Q: What surface does this minibinder cover on its target, a four-helix bundle copper-binding protein from Pseudomonas?

A: A mostly helical face, where acidic side chains surround patches of small and hydrophobic residues. All structures and binding outcomes here are computed, not measured.

Q: The target sequence is: MNEEHRFQSCIAACSSCATACESCMAACLSEERAATLTRCIQLCRDCADICHSCASLMIRESEYASAMCHVCLVVCIDCGEECAVHGNNHCQECARACQLCAEECELMADWHGAAPLP

The starting binder is: NKEENARAAAEFWALQRSARERLPESGTEADFEEIIRELRRFIRENEGFPDIELARRFLARVRESRRAARQ

Would changing the binder's D to E at position 51 be a step backward?

A: Yes, predicted binding worsens. Either loop residue rests against target R96 and forms a salt bridge with it, so the contacts don't explain the loss.

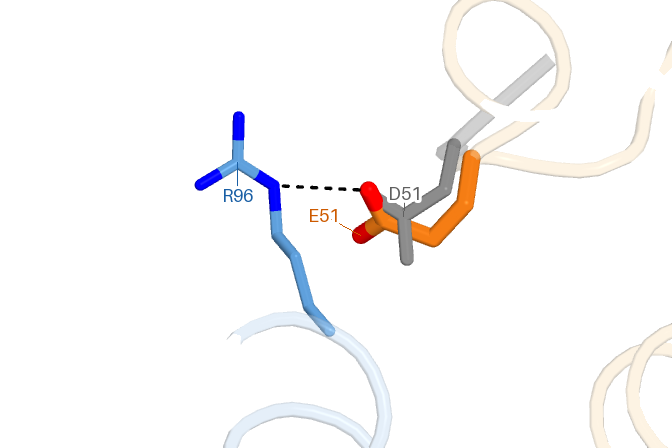
D to E at position 51 beside target R96, with the old side chain gray, the new one orange and target residues blue. These views use one predicted model apiece and draw its polar contacts as dashes; the description keeps to bonds found in a majority of the models.

Q: If the binder acquires V to Q at position 62, which way does binding move?

A: Downward, most likely. Neither residue at this helix 3 position touches the target consistently. Neighboring binder R61 stops packing against target E103, suggesting an indirect effect.

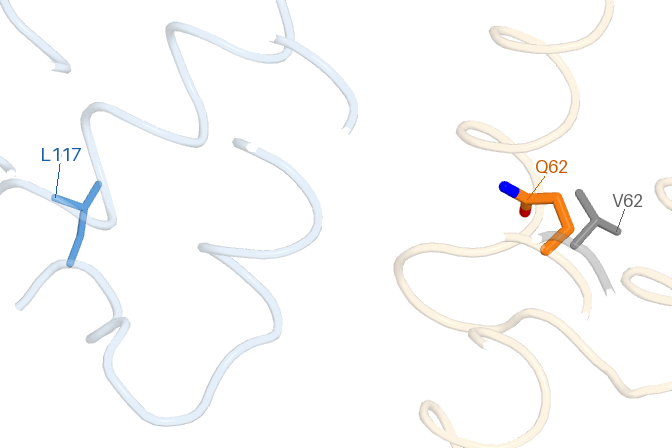
V to Q at position 62, with target L117.

Q: What does R to N at position 61 do to affinity?

A: It reduces predicted affinity. Arginine reaches from helix 3 to form salt bridges with target E103 and E106. Short, neutral asparagine only grazes E103, so this acidic patch seems to need length and positive charge.

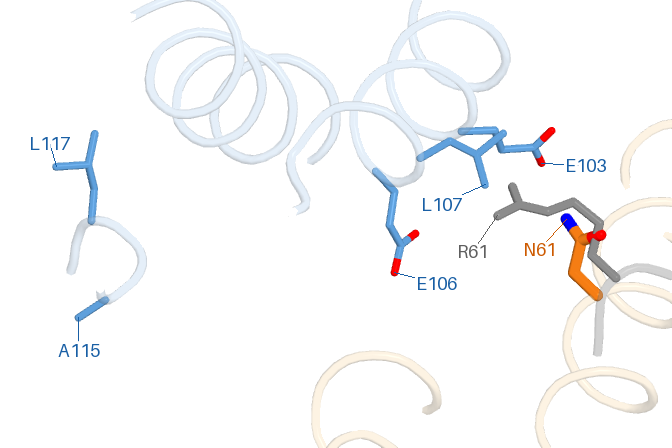
R to N at position 61, with target E103, E106 and L107.

Q: Is the candidate with Q to I at position 16 an improvement?

A: No, it is predicted to be a large step backward. Glutamine on helix 1 lies against target Q99, while the isoleucine candidate has no reliable placement. A branched, nonpolar side chain may suit that polar neighbor poorly.

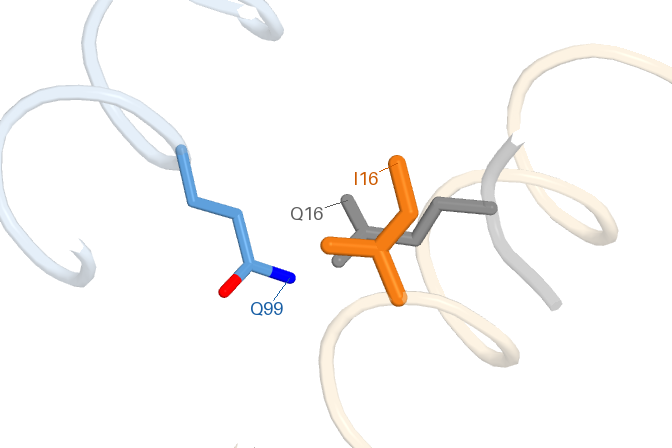
Q to I at position 16, with target Q99.

Q: What would you expect from A to S at position 9?

A: Stronger binding, probably. Serine keeps alanine's fit against target A84 and adds a hydrogen bond to target Q92, plausibly because a hydroxyl needs little extra room. Binder A10 also settles against target V85. This becomes the best design so far.

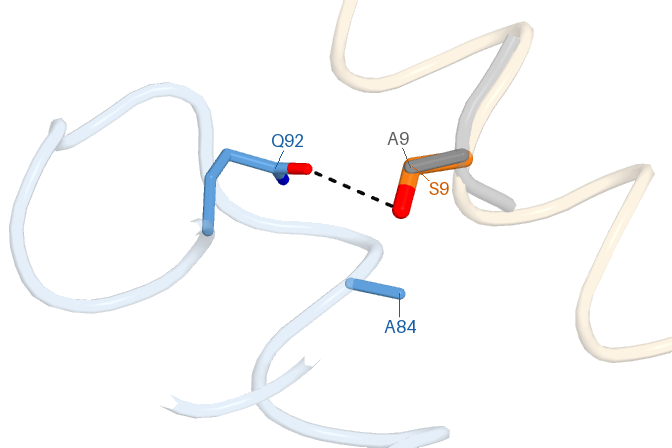
A to S at position 9, with target A84 and Q92.

Q: Would W to H at position 13, S to Y at position 65 and A to T at position 68 together strengthen the grip?

A: No, the modelled grip weakens. Tryptophan spans a broad patch from helix 1, and the smaller histidine loses target I77, C98 and Q99. On helix 3, S65's backbone hydrogen bond with target H112 goes, as does A68's light touch there. No mutation can be blamed alone.

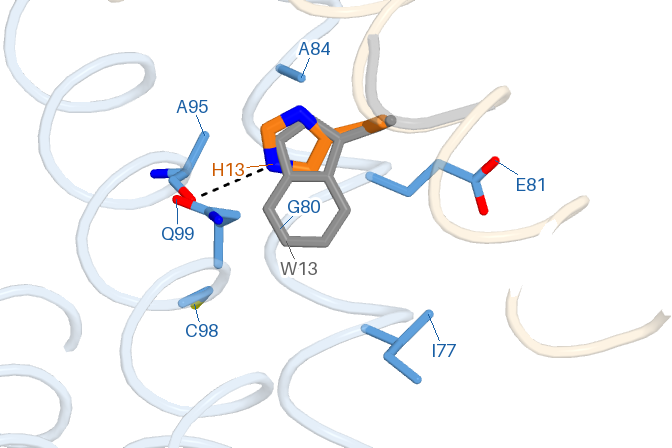
W to H at position 13, with target residues including I77, G80, A84, C98 and Q99.

Q: Would A to Y at position 6 set the binder back?

A: Yes, predicted binding worsens sharply. Alanine only skims the target around A84 to G87. Tyrosine presses against V85, H86 and G87 and hydrogen bonds to V85's backbone, but binder S9, Q16 and R20 lose packing. The large ring may shift helix 1.

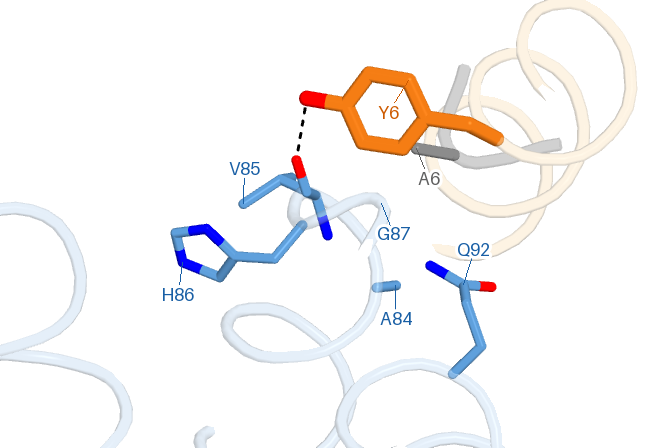
A to Y at position 6, with target V85, H86 and G87.

Q: Suppose the best design so far acquires S to H at position 9, F to I at position 12 and D to Y at position 51. Where does binding go?

A: Probably nowhere. Histidine keeps the hydrogen bond to target Q92 and adds packing on target Q92 and A95, while isoleucine loses phenylalanine's contact with target Q99. Tyrosine trades the salt bridge with target R96 for a hydrogen bond to E93, and lies against Q92 and R96. Gains and losses may cancel, and these mutations are not kept.

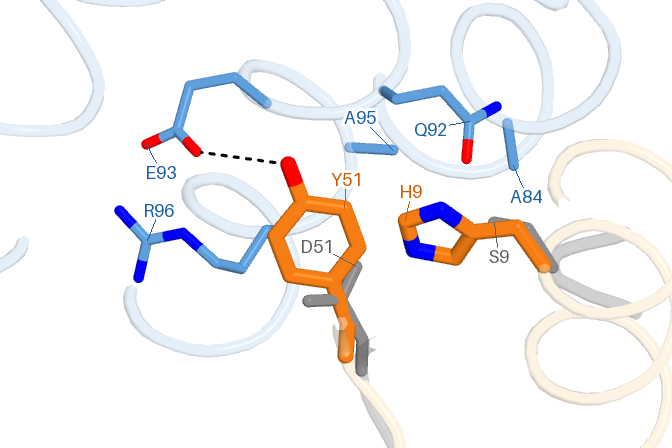
S to H at position 9 and D to Y at position 51, with target Q92, E93, A95 and R96.

Q: How does P to A at position 24 affect affinity?

A: It raises predicted affinity, and the mutation is carried forward. Proline's contact with target W111 disappears, while binder R57 gains packing against target E103. Alanine suits helices better and may let the end of helix 1 relax, though the contacts don't establish that.

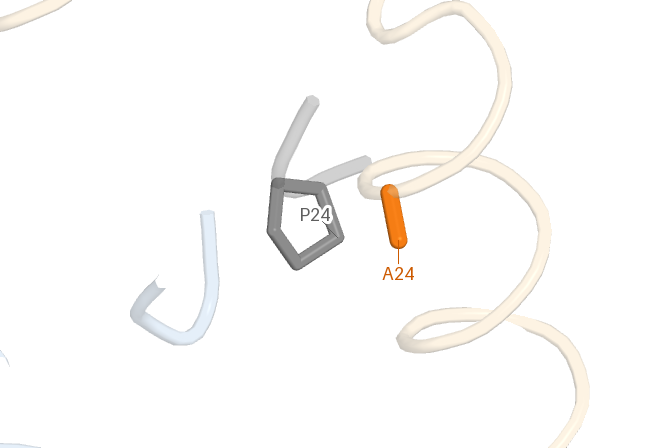
P to A at position 24, with the old binder laid onto the new pose and no target residue close enough to draw.

Q: Does R to K at position 17 improve on the best design so far?

A: No, it is a large predicted setback. Arginine on helix 1 bridges target D78 and E81 and packs against E81, whereas lysine keeps only the E81 salt bridge. The charge is identical, so arginine's broad guanidinium group probably matters.

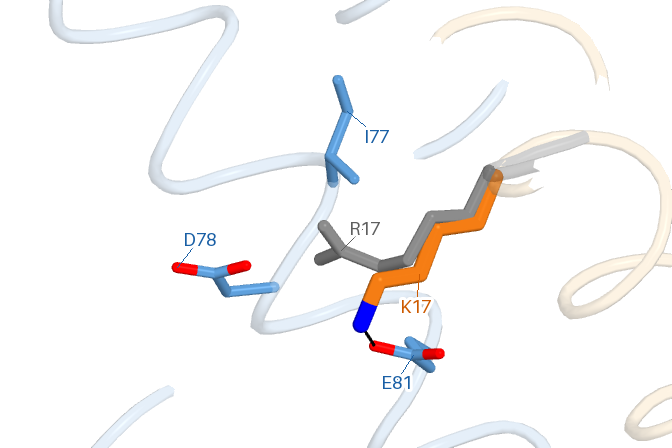
R to K at position 17, with target D78 and E81.

Q: What should I expect from A to V at position 6, D to M at position 51 and F to I at position 58?

A: Much weaker binding, likely. No dependable complex emerges, so the new contacts are unknown. Methionine cannot replace aspartate's salt bridge with target R96, valine adds bulk near target V85, and isoleucine replaces a ring that brushes target Q99 and E103. Their effects can't be separated.

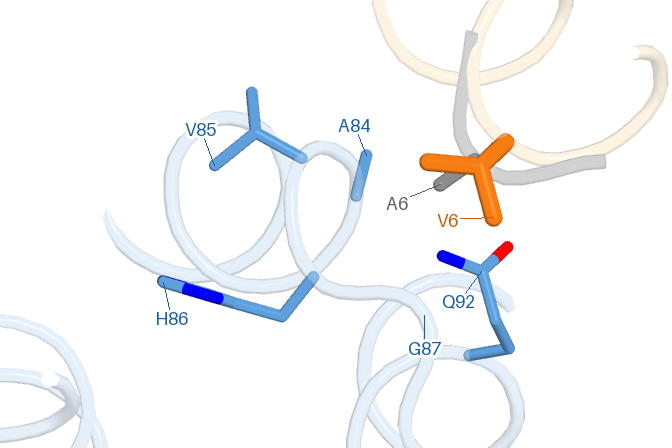
A to V at position 6, with target A84, V85, H86 and G87.

Q: Would K to E at position 2, F to L at position 12 and F to W at position 49 tighten the hold?

A: Yes, modelled binding strengthens, and all three are kept. Glutamate rests on target G87 as lysine does, leucine touches target Q99 more lightly than phenylalanine, and loop position 49 has no lasting target contact either way. Binder Q16 gains a hydrogen bond to Q99, which may help, but no single mutation can take the credit.

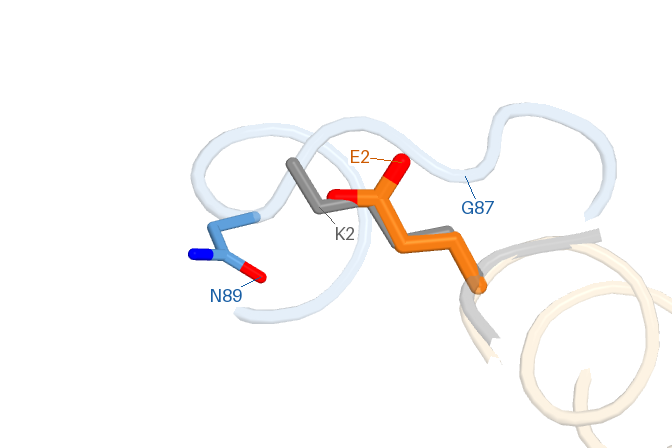
K to E at position 2, with target G87 and N89.

Q: Would Q to Y at position 16 be a step backward?

A: Yes, a large one in the prediction. Tyrosine reaches target I77, A102 and E103 but gives up glutamine's hydrogen bond and packing with target Q99. Binder L54 loses its hold on Q99 too. As with isoleucine, glutamine's fit seems hard to replace.

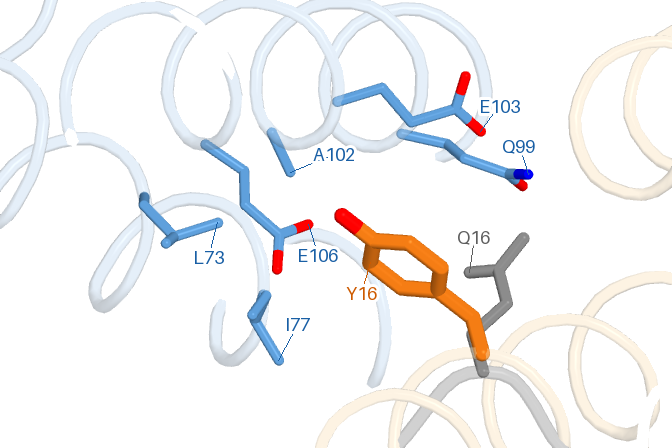
Q to Y at position 16, with target I77, Q99, A102 and E103.

Q: With W to F at position 13, which way does binding move?

A: Downward, most likely. Phenylalanine still covers target G80, E81, A84 and Q99 and picks up A95, but misses I77 and C98, as histidine does. A single ring appears too small for this patch.

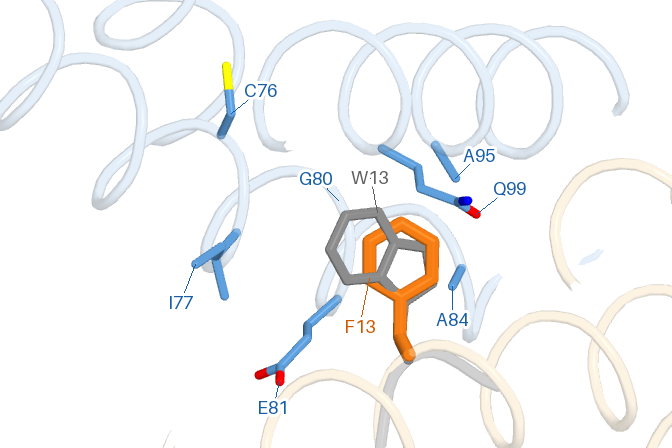
W to F at position 13, with target residues including I77, G80, A84 and A95.

Q: What does F to E at position 58 do to affinity?

A: It lowers computed affinity. Phenylalanine on helix 3 only brushes target Q99 and E103, but glutamate puts a negative charge beside E103, probably causing repulsion. Binder Q16 also loses its contacts with Q99.

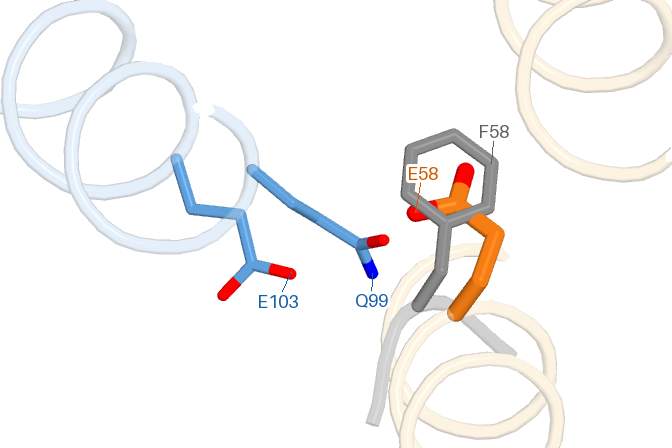
F to E at position 58, with target Q99 and E103.

Q: Is the candidate with L to E at position 12, Q to M at position 16 and R to K at position 20 an improvement?

A: No, it is predicted to be far worse, with no trustworthy binding arrangement. The mutations add a charge near target Q99, remove the amide that hydrogen bonds to it, and replace an arginine that bridges target E106 and lies against I77 and W111. Any of these could contribute.

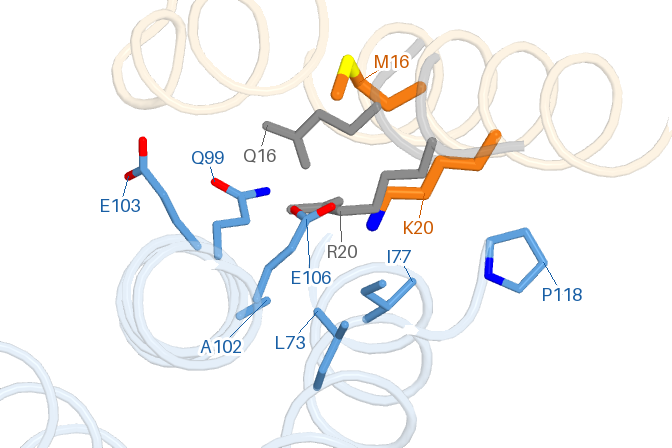
Q to M at position 16 and R to K at position 20, with target residues including I77, Q99 and E106.

Q: What would you expect from D to V at position 51?

A: Weaker binding, likely. Valine loses aspartate's salt bridge and packing with target R96, although binder E53 pairs with R96 instead. Since glutamate also falls short, charge alone doesn't seem to explain aspartate's fit.

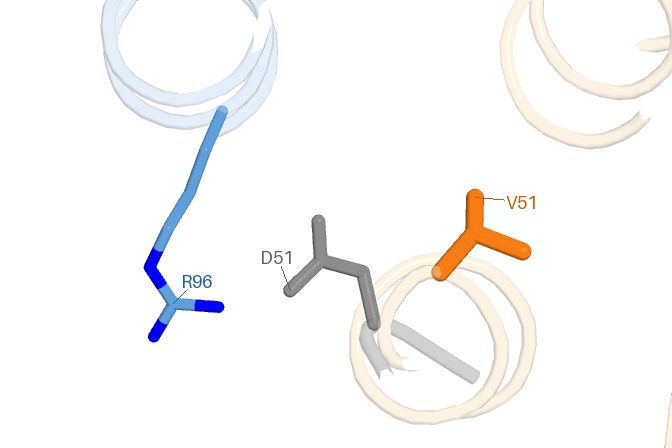
D to V at position 51, with target R96.

Q: Which design comes out best overall?

A: The one with K to E at position 2, A to S at position 9, F to L at position 12, P to A at position 24 and F to W at position 49. It is predicted to bind far better than the start, with a confidently modelled interface.

Its sequence is: NEEENARASAELWALQRSARERLAESGTEADFEEIIRELRRFIRENEGWPDIELARRFLARVRESRRAARQ

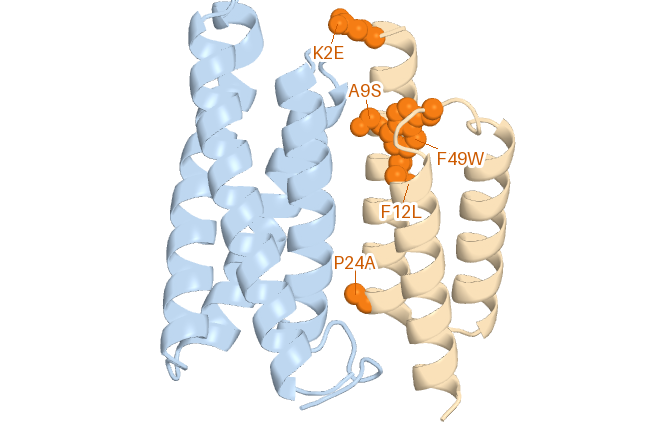
The final complex, with the target pale blue, the binder pale orange and side chains that differ from the start as orange spheres.

Q: What does this target want from a binder?

A: On helix 1, the predictions favor tryptophan at 13 across target I77, G80, A84 and C98, glutamine at 16 against target Q99, and a hydrogen bonding residue such as serine at 9 for target Q92. Alanine is preferred to proline at 24.

Arginines meet the target's acids: binder R17 pairs with D78 and E81, R20 with E106, R57 with E103 and E104, and R61 with E103. Only 17 and 61 are changed singly, so their evidence is firmest. Binder D51 and L54 cover target R96.

The predictions discourage bulk at binder position 6, smaller rings at 13, replacing Q16, lysine at 17 and negative charge at 58. Extra contacts at one position can come with losses across the rest of the interface.